Engineer: The target is a general stress protein from Bacillaceae: MSLIQLQNEQDWNLVKEQKKRLIIMKNSTTCPVSHEAFKEYQKFASENEEETLYYLNVQDSRPLSNLIADQTGVKHESPQVLIFEDDTVVWHDSHWNITNKKLTQANEKTKA
The starting antibody Fv is: VH: QVQLVQSGGGLVKPGGSLRLSCAASGFTEDVELDSWIRQAPGKGLEWVSDITGDGSSKEYADFVKGRLTISRDNVKNSMYLHMNSLRVEDTAVYYCARWTEDRQVWGQGTLVTVSA VL: EIVMTQSPGTLSLSPGETATLSCRASQMDEENWVAWYQQRRGQAPRLLIYGASNRATDTPDRFRGSGSGTDFILTISRLEPEDFAVYYCQYYYNLTWTFGQGTKLEIK

Backbone model:
Amino acid sequence: MSLIQLQNEQDWNLVKEQKKRLIIMKNSTTCPVSHEAFKEYQKFASENEEETLYYLNVQDSRPLSNLIADQTGVKHESPQVLIFEDDTVVWHDSHWNITNKKLTQANEKTKA
Amino acid sequence: QVQLVQSGGGLVKPGGSLRLSCAASGFTEDVELDSWIRQAPGKGLEWVSDITGDGSSKEYADFVKGRLTISRDNVKNSMYLHMNSLRVEDTAVYYCARWTEDRQVWGQGTLVTVSA
Amino acid sequence: EIVMTQSPGTLSLSPGETATLSCRASQMDEENWVAWYQQRRGQAPRLLIYGASNRATDTPDRFRGSGSGTDFILTISRLEPEDFAVYYCQYYYNLTWTFGQGTKLEIK
């Protein structure tokens, strides 16, 4: 299982250059809604061990969080998960909607 | 400066209705959860209801389901508690509270008195 | 249904002393999100500690949260006059809040 924290734009650019498909979560370390969503994300990661999943903590990485919103046109929210295919967001959801079930469904539906 | 300002309380007879309002100002960060919490005179805190920042999900304490309804208006930056079929046991100070991605903020409280 | 039980109900101490407040959940689950609140007389509650042990913004470092599983502790070192208030623990799970009944910290 690989769940990798990104800190800054340099980390993000490197991952984008190396991966055709990306899954990333914006997490808040303060709010209980994000806490529950992160547990669901970890469960999803444990059930998809061959995928590398990414996250950022807004408190640690706010410039990166804002950059992703600017680059994609997807309004910043936390908790939020985005799925990228070829540098394009193909799915996103936020808040209470981030569950292992919905992540699994989104992952299956967005694979070409 | 962020704040939550409450209004809409007062005195009502059993079976009556009220709408509590909670107006938000100064917030620039994402809102994860808005809540109503109440406190009967001389008693502890009791959770009433939650609504997610986008309004997509709502939860209620068992004792208030069917009588109290939470809502929000994101254009007006406001949250509401619609109270119906009020009982004497609903007498309390009602607080709104907000979790953002960064912090928690409380309103000043609004007294609701249900008395015959 | 999870019940949060606080002890003691009332704690009488003097400024400069250390207060230890306990909160116990009625059952263990895998979620450890517990918060502690201070409520001074006539005021709204104020978040002190979230996620069992993290201090909220502006919480003095003399406030420390600890615990896991079903047992959680708030420790207040070097009590100041403004610390004499009512303290609530709160468990959060799946959009619901469960409060303990409170501990009143009063000046001896």
All structures and outcomes here are computed, not measured.

The first step is H:E101D, numbering sequentially along each chain, with H: and L: marking heavy and light chains and target residues unprefixed. What does the glutamate touch?

Analyst: From CDR-H3, it forms a salt bridge with R62, hydrogen bonds with H76 and S78, and backbone bonds with S28 and Q59. The mutation is predicted to weaken binding. Aspartate keeps most of these and meets V58, but loses S78, perhaps through shorter reach.

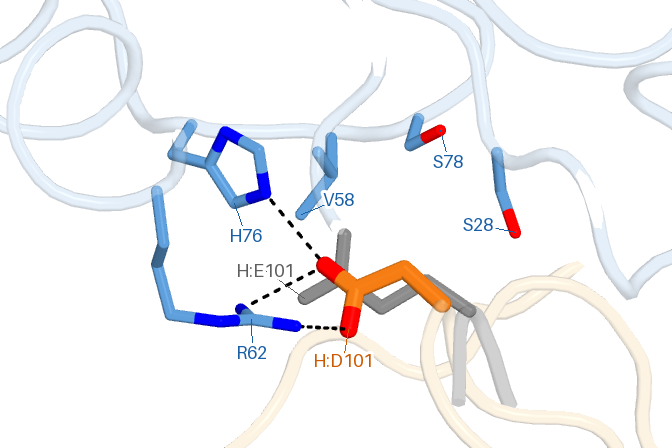
H:E101D, with the old side chain gray, the new one orange, and target residues including R62, H76 and S78 blue. Dashes in these pictures mark polar contacts in a single prediction; the text counts only contacts that most of the models share.

Engineer: What about L:E30D, in CDR-L1?

Analyst: The glutamate only grazes K39, and shortening it is predicted to be neutral. Aspartate finds no steady partner, so little seems at stake.

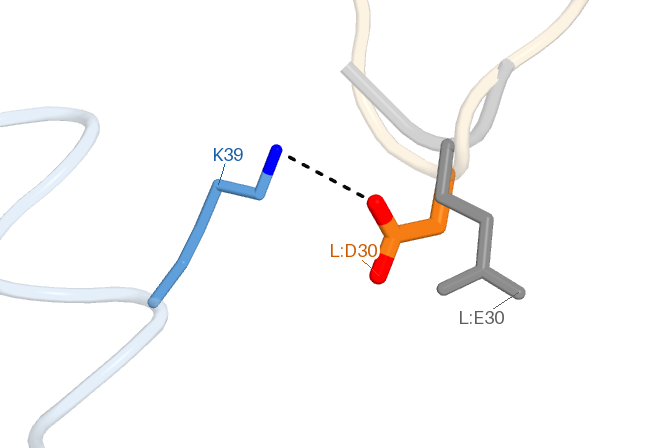
L:E30D beside K39.

Engineer: And H:L33M+L:Y92R?

Analyst: The CDR-H1 leucine rests on V33, the CDR-L3 tyrosine on P32 and E36. The pair is predicted to be tolerated, without improvement. Methionine adds W96, while arginine gives up P32 and forms a salt bridge with E36. Gains and losses may cancel.

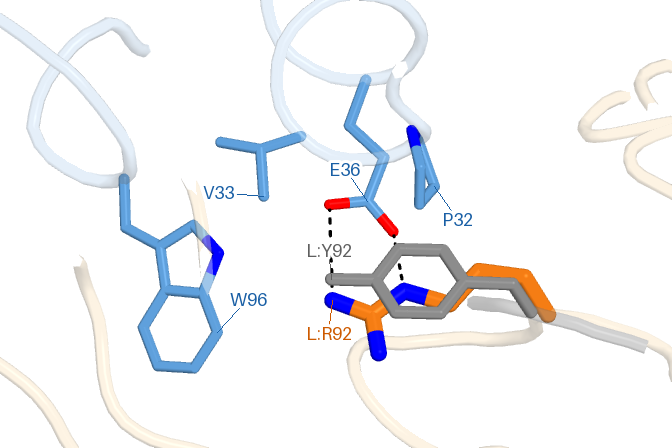
L:Y92R with P32, V33, E36 and W96.

Engineer: How does H:E101M fare?

Analyst: It replaces the glutamate that engages R62, H76 and S78, and the result is a predicted loss. Methionine lies against V58 and R62 and still makes backbone bonds, but this packing apparently fails to repay the lost polar contacts.

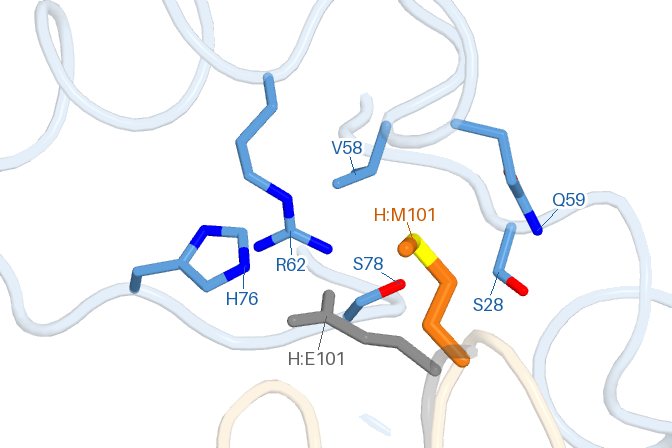
H:E101M among V58, Q59, R62, H76 and S78.

Engineer: What does L:Y93L do?

Analyst: This CDR-L3 tyrosine just brushes E36, and the calculation shows no real change. Leucine is equally marginal, suggesting the ring contributes little.

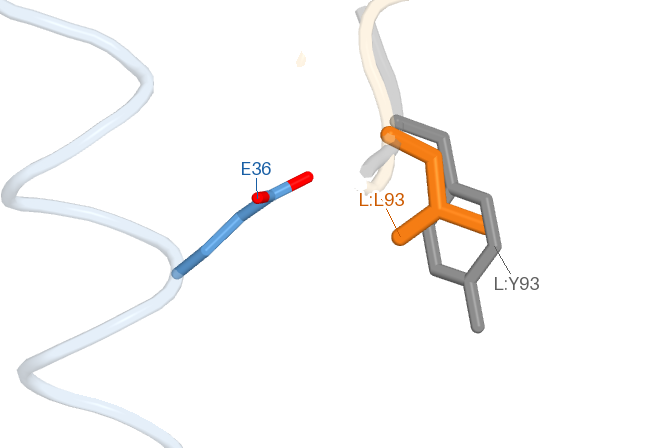
L:Y93L near E36.

Engineer: And L:E30D+L:N94S?

Analyst: The glutamate skims K39 and the CDR-L3 asparagine skims E36. Together the mutations are predicted to be neutral. Aspartate now forms a salt bridge with K39, and serine a backbone hydrogen bond with E36. Such peripheral bonds may gain little over contact with water.

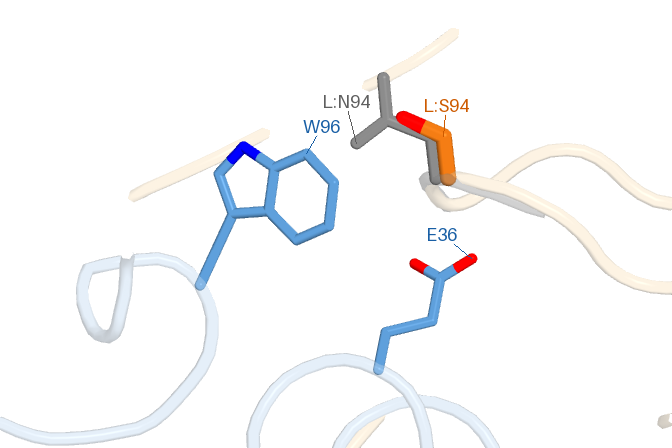
L:N94S with E36 and W96.

Engineer: What happens with L:Y93V+L:N94R?

Analyst: Both original residues hardly reach E36, and neither gain nor loss is predicted. Their replacements hardly reach it either, so the added positive charge seems to go unused.

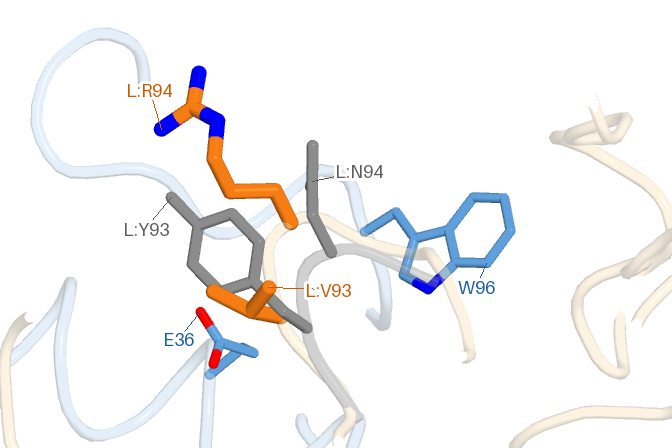
L:Y93V+L:N94R with E36 and W96.

Engineer: Back in CDR-H3, what about H:D102V?

Analyst: The aspartate has a hydrogen bond to Q59 and a salt bridge to R62. Valine is predicted to be tolerated. It makes only glancing contact with T30, Q59 and R62, but H:E101 still pairs with R62, which may make a second acid dispensable.

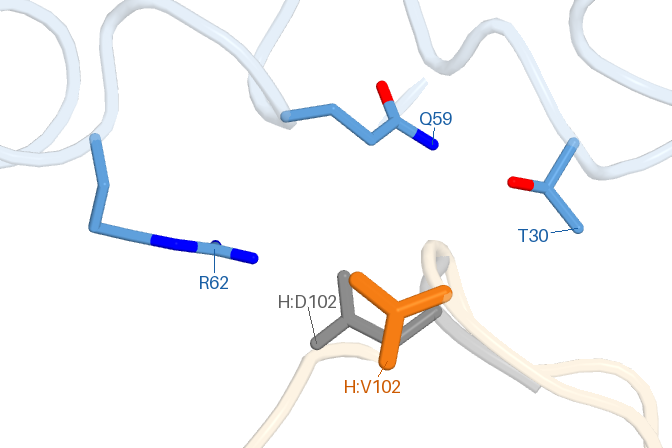
H:D102V near T30, Q59 and R62.

Engineer: And the charge reversal L:E31K?

Analyst: This CDR-L1 glutamate leans on H35 and pairs with K39, but sits near the like-charged E36. The reversal is predicted to be neutral. Lysine pairs with E36, touches H35 and K39, and adds a backbone bond to H35. With both charges on this helix, either choice probably meets attraction and repulsion.

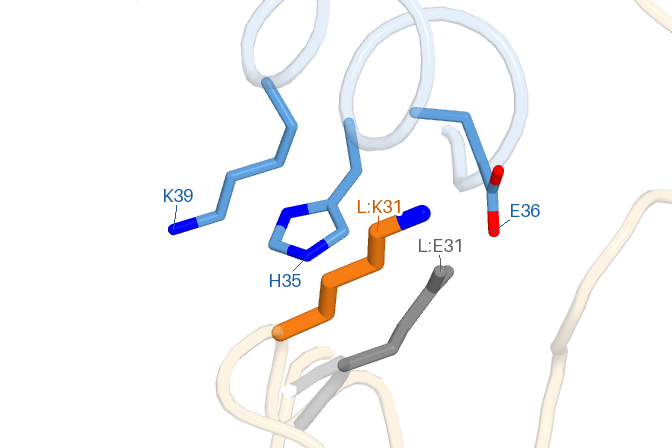
L:E31K against H35, E36 and K39.

Engineer: What comes of L:L95K?

Analyst: The leucine, in CDR-L3, sits against W96. Lysine brings a predicted gain and enters the template, which until now is the starting design. It also sits against W96, so the contacts don't explain the difference. Lysine can interact favorably with an aromatic ring, but that is conjecture here.

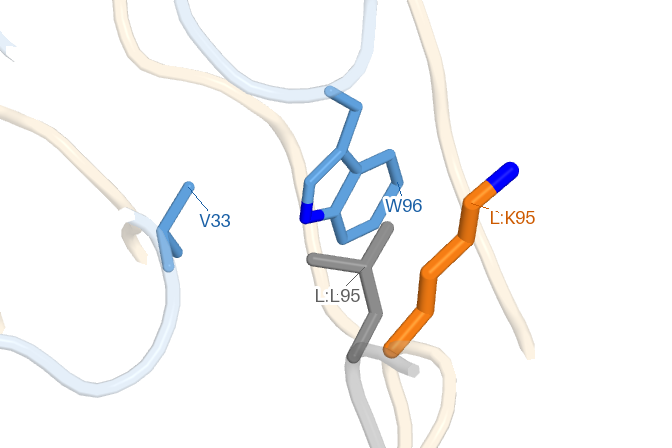
L:L95K with V33 and W96.

Engineer: On that template, how does H:E101T do?

Analyst: The glutamate again engages R62, H76 and S78, with backbone bonds to S28, T30 and Q59. Threonine is predicted to be neutral and is not kept. It loses the side-chain bonds but nestles against S28, V58 and Q59, while H:D30 takes over R62 and H76 and leaves the like-charged E77. Aspartate and methionine do not bring that new bridge to R62, so compensation may be the difference, though the template differs too.

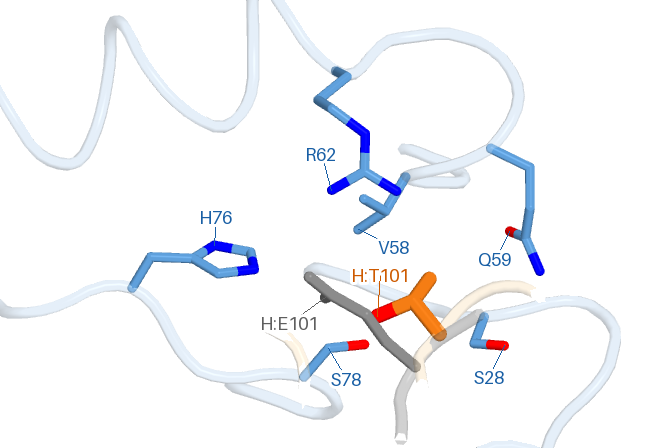
H:E101T among S28, V58, Q59, R62 and H76.

Engineer: What about H:E32R+H:L33M, in CDR-H1?

Analyst: The glutamate fits against C31, V33, S78 and P79, hydrogen bonding to S78 and to both the side chain and backbone of S34. The leucine touches V33 and W96. This step is predicted to be severely damaging. Arginine contacts C31, S78 and H95 but loses the S34 bonds, methionine loses W96, and H:D30 loses its bonds to S78 and H95. A site of hydroxyl and backbone donors likely suits a carboxylate far better than a bulky cation. Since H:L33M is tolerated in an earlier pair, suspicion falls on arginine, though it is not tested alone.

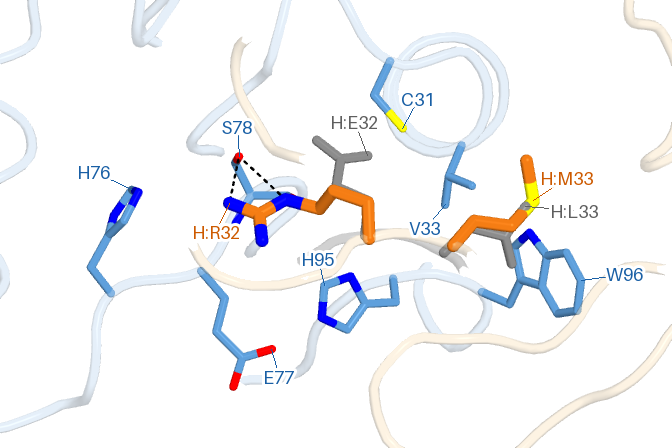
H:E32R+H:L33M with C31, V33, S78, H95 and W96.

Engineer: And H:D54N, in CDR-H2?

Analyst: The aspartate lies close to another acid, E77. Asparagine is predicted to strengthen binding and joins the template. It hydrogen bonds to E77 and touches H95, as H:T52 now does too. The neutral amide probably removes repulsion while preserving shape and polarity.

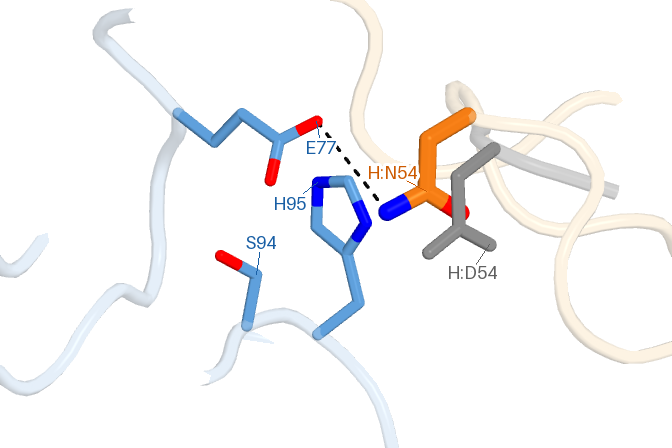
H:D54N beside E77, S94 and H95.

Engineer: What does H:D102E change?

Analyst: The aspartate pairs with R62, and lengthening it is predicted to be neutral. Glutamate makes the same salt bridge, consistent with an undemanding position.

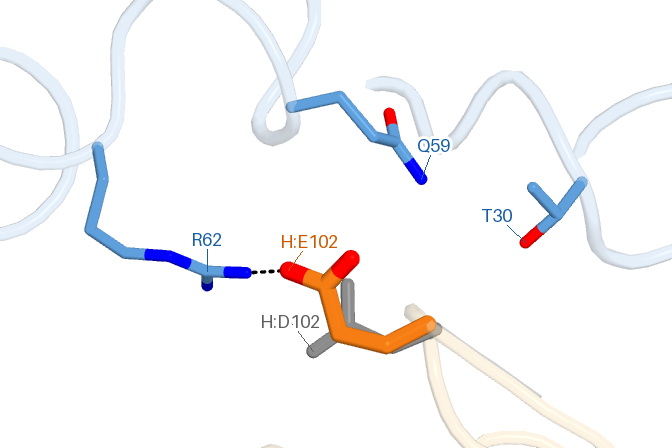
H:D102E near T30, Q59 and R62.

Engineer: How about H:D30S+H:S56R?

Analyst: The CDR-H1 aspartate hydrogen bonds to H95 and the S78 backbone but presses against E77, while the CDR-H2 serine grazes N97. The pair is favored by the calculation and carried forward. H:S30 only skims H76, E77 and S78, H:R56 has no steady partner, and H:V31 gains a backbone bond to H95. Less negative charge near E77 may outweigh the lost bonds, but neither mutation can be credited alone.

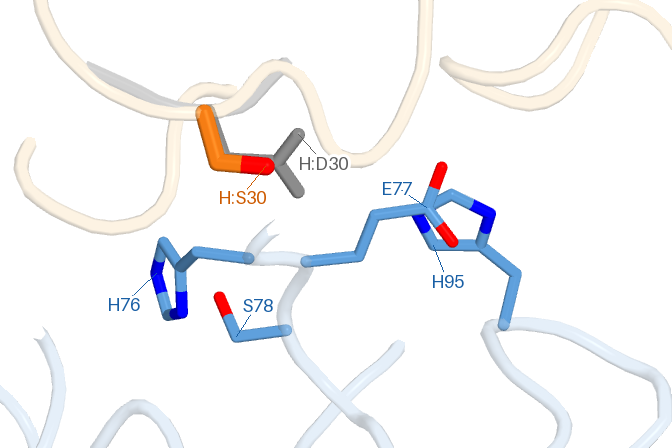
H:D30S with H76, E77, S78 and H95.

Engineer: Which design is best overall?

Analyst: The one carrying H:D30S+H:D54N+H:S56R+L:L95K, a large predicted gain over the start, with a confidently modelled interface: VH: QVQLVQSGGGLVKPGGSLRLSCAASGFTESVELDSWIRQAPGKGLEWVSDITGNGRSKEYADFVKGRLTISRDNVKNSMYLHMNSLRVEDTAVYYCARWTEDRQVWGQGTLVTVSA VL: EIVMTQSPGTLSLSPGETATLSCRASQMDEENWVAWYQQRRGQAPRLLIYGASNRATDTPDRFRGSGSGTDFILTISRLEPEDFAVYYCQYYYNKTWTFGQGTKLEIK

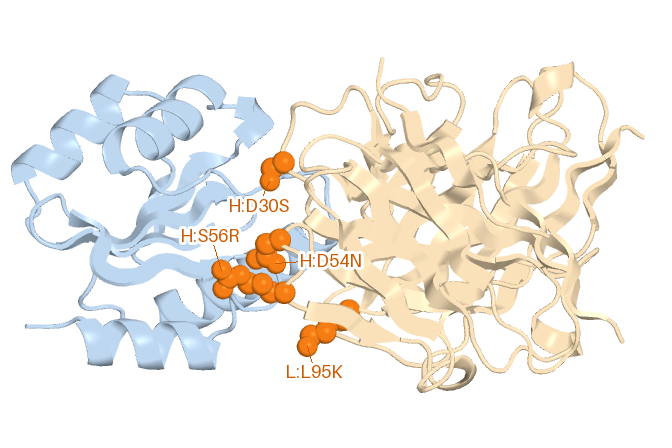
The final complex, target pale blue and binder pale orange, with side chains that differ from the start as orange spheres.

Engineer: So what does this target want from a binder?

Analyst: The predictions favor acids where the target offers donors or positive charge: H:E32 at S34 and S78, and H:E101 at R62, H76 and S78. At the latter position, aspartate and methionine are disfavored, while threonine is tolerated with apparent help from H:D30, which the final design lacks.

Aromatic residues cover the patch around T30, P32 and H35: H:W99, L:W33, L:Y50 and L:Y92, of which only the last is varied. W96 is surrounded by H:L33, several CDR-H2 residues and L:K95, where lysine is favored over leucine.

Near E77 and H95, the predictions favor neutral polar side chains, namely H:N54 and possibly H:S30. They argue against crowding E77 with acids and, probably, against arginine in place of H:E32. The substitutions tried at H:D102 and along the light-chain edge facing E36 and K39 bring no predicted gain, even when they add a salt bridge.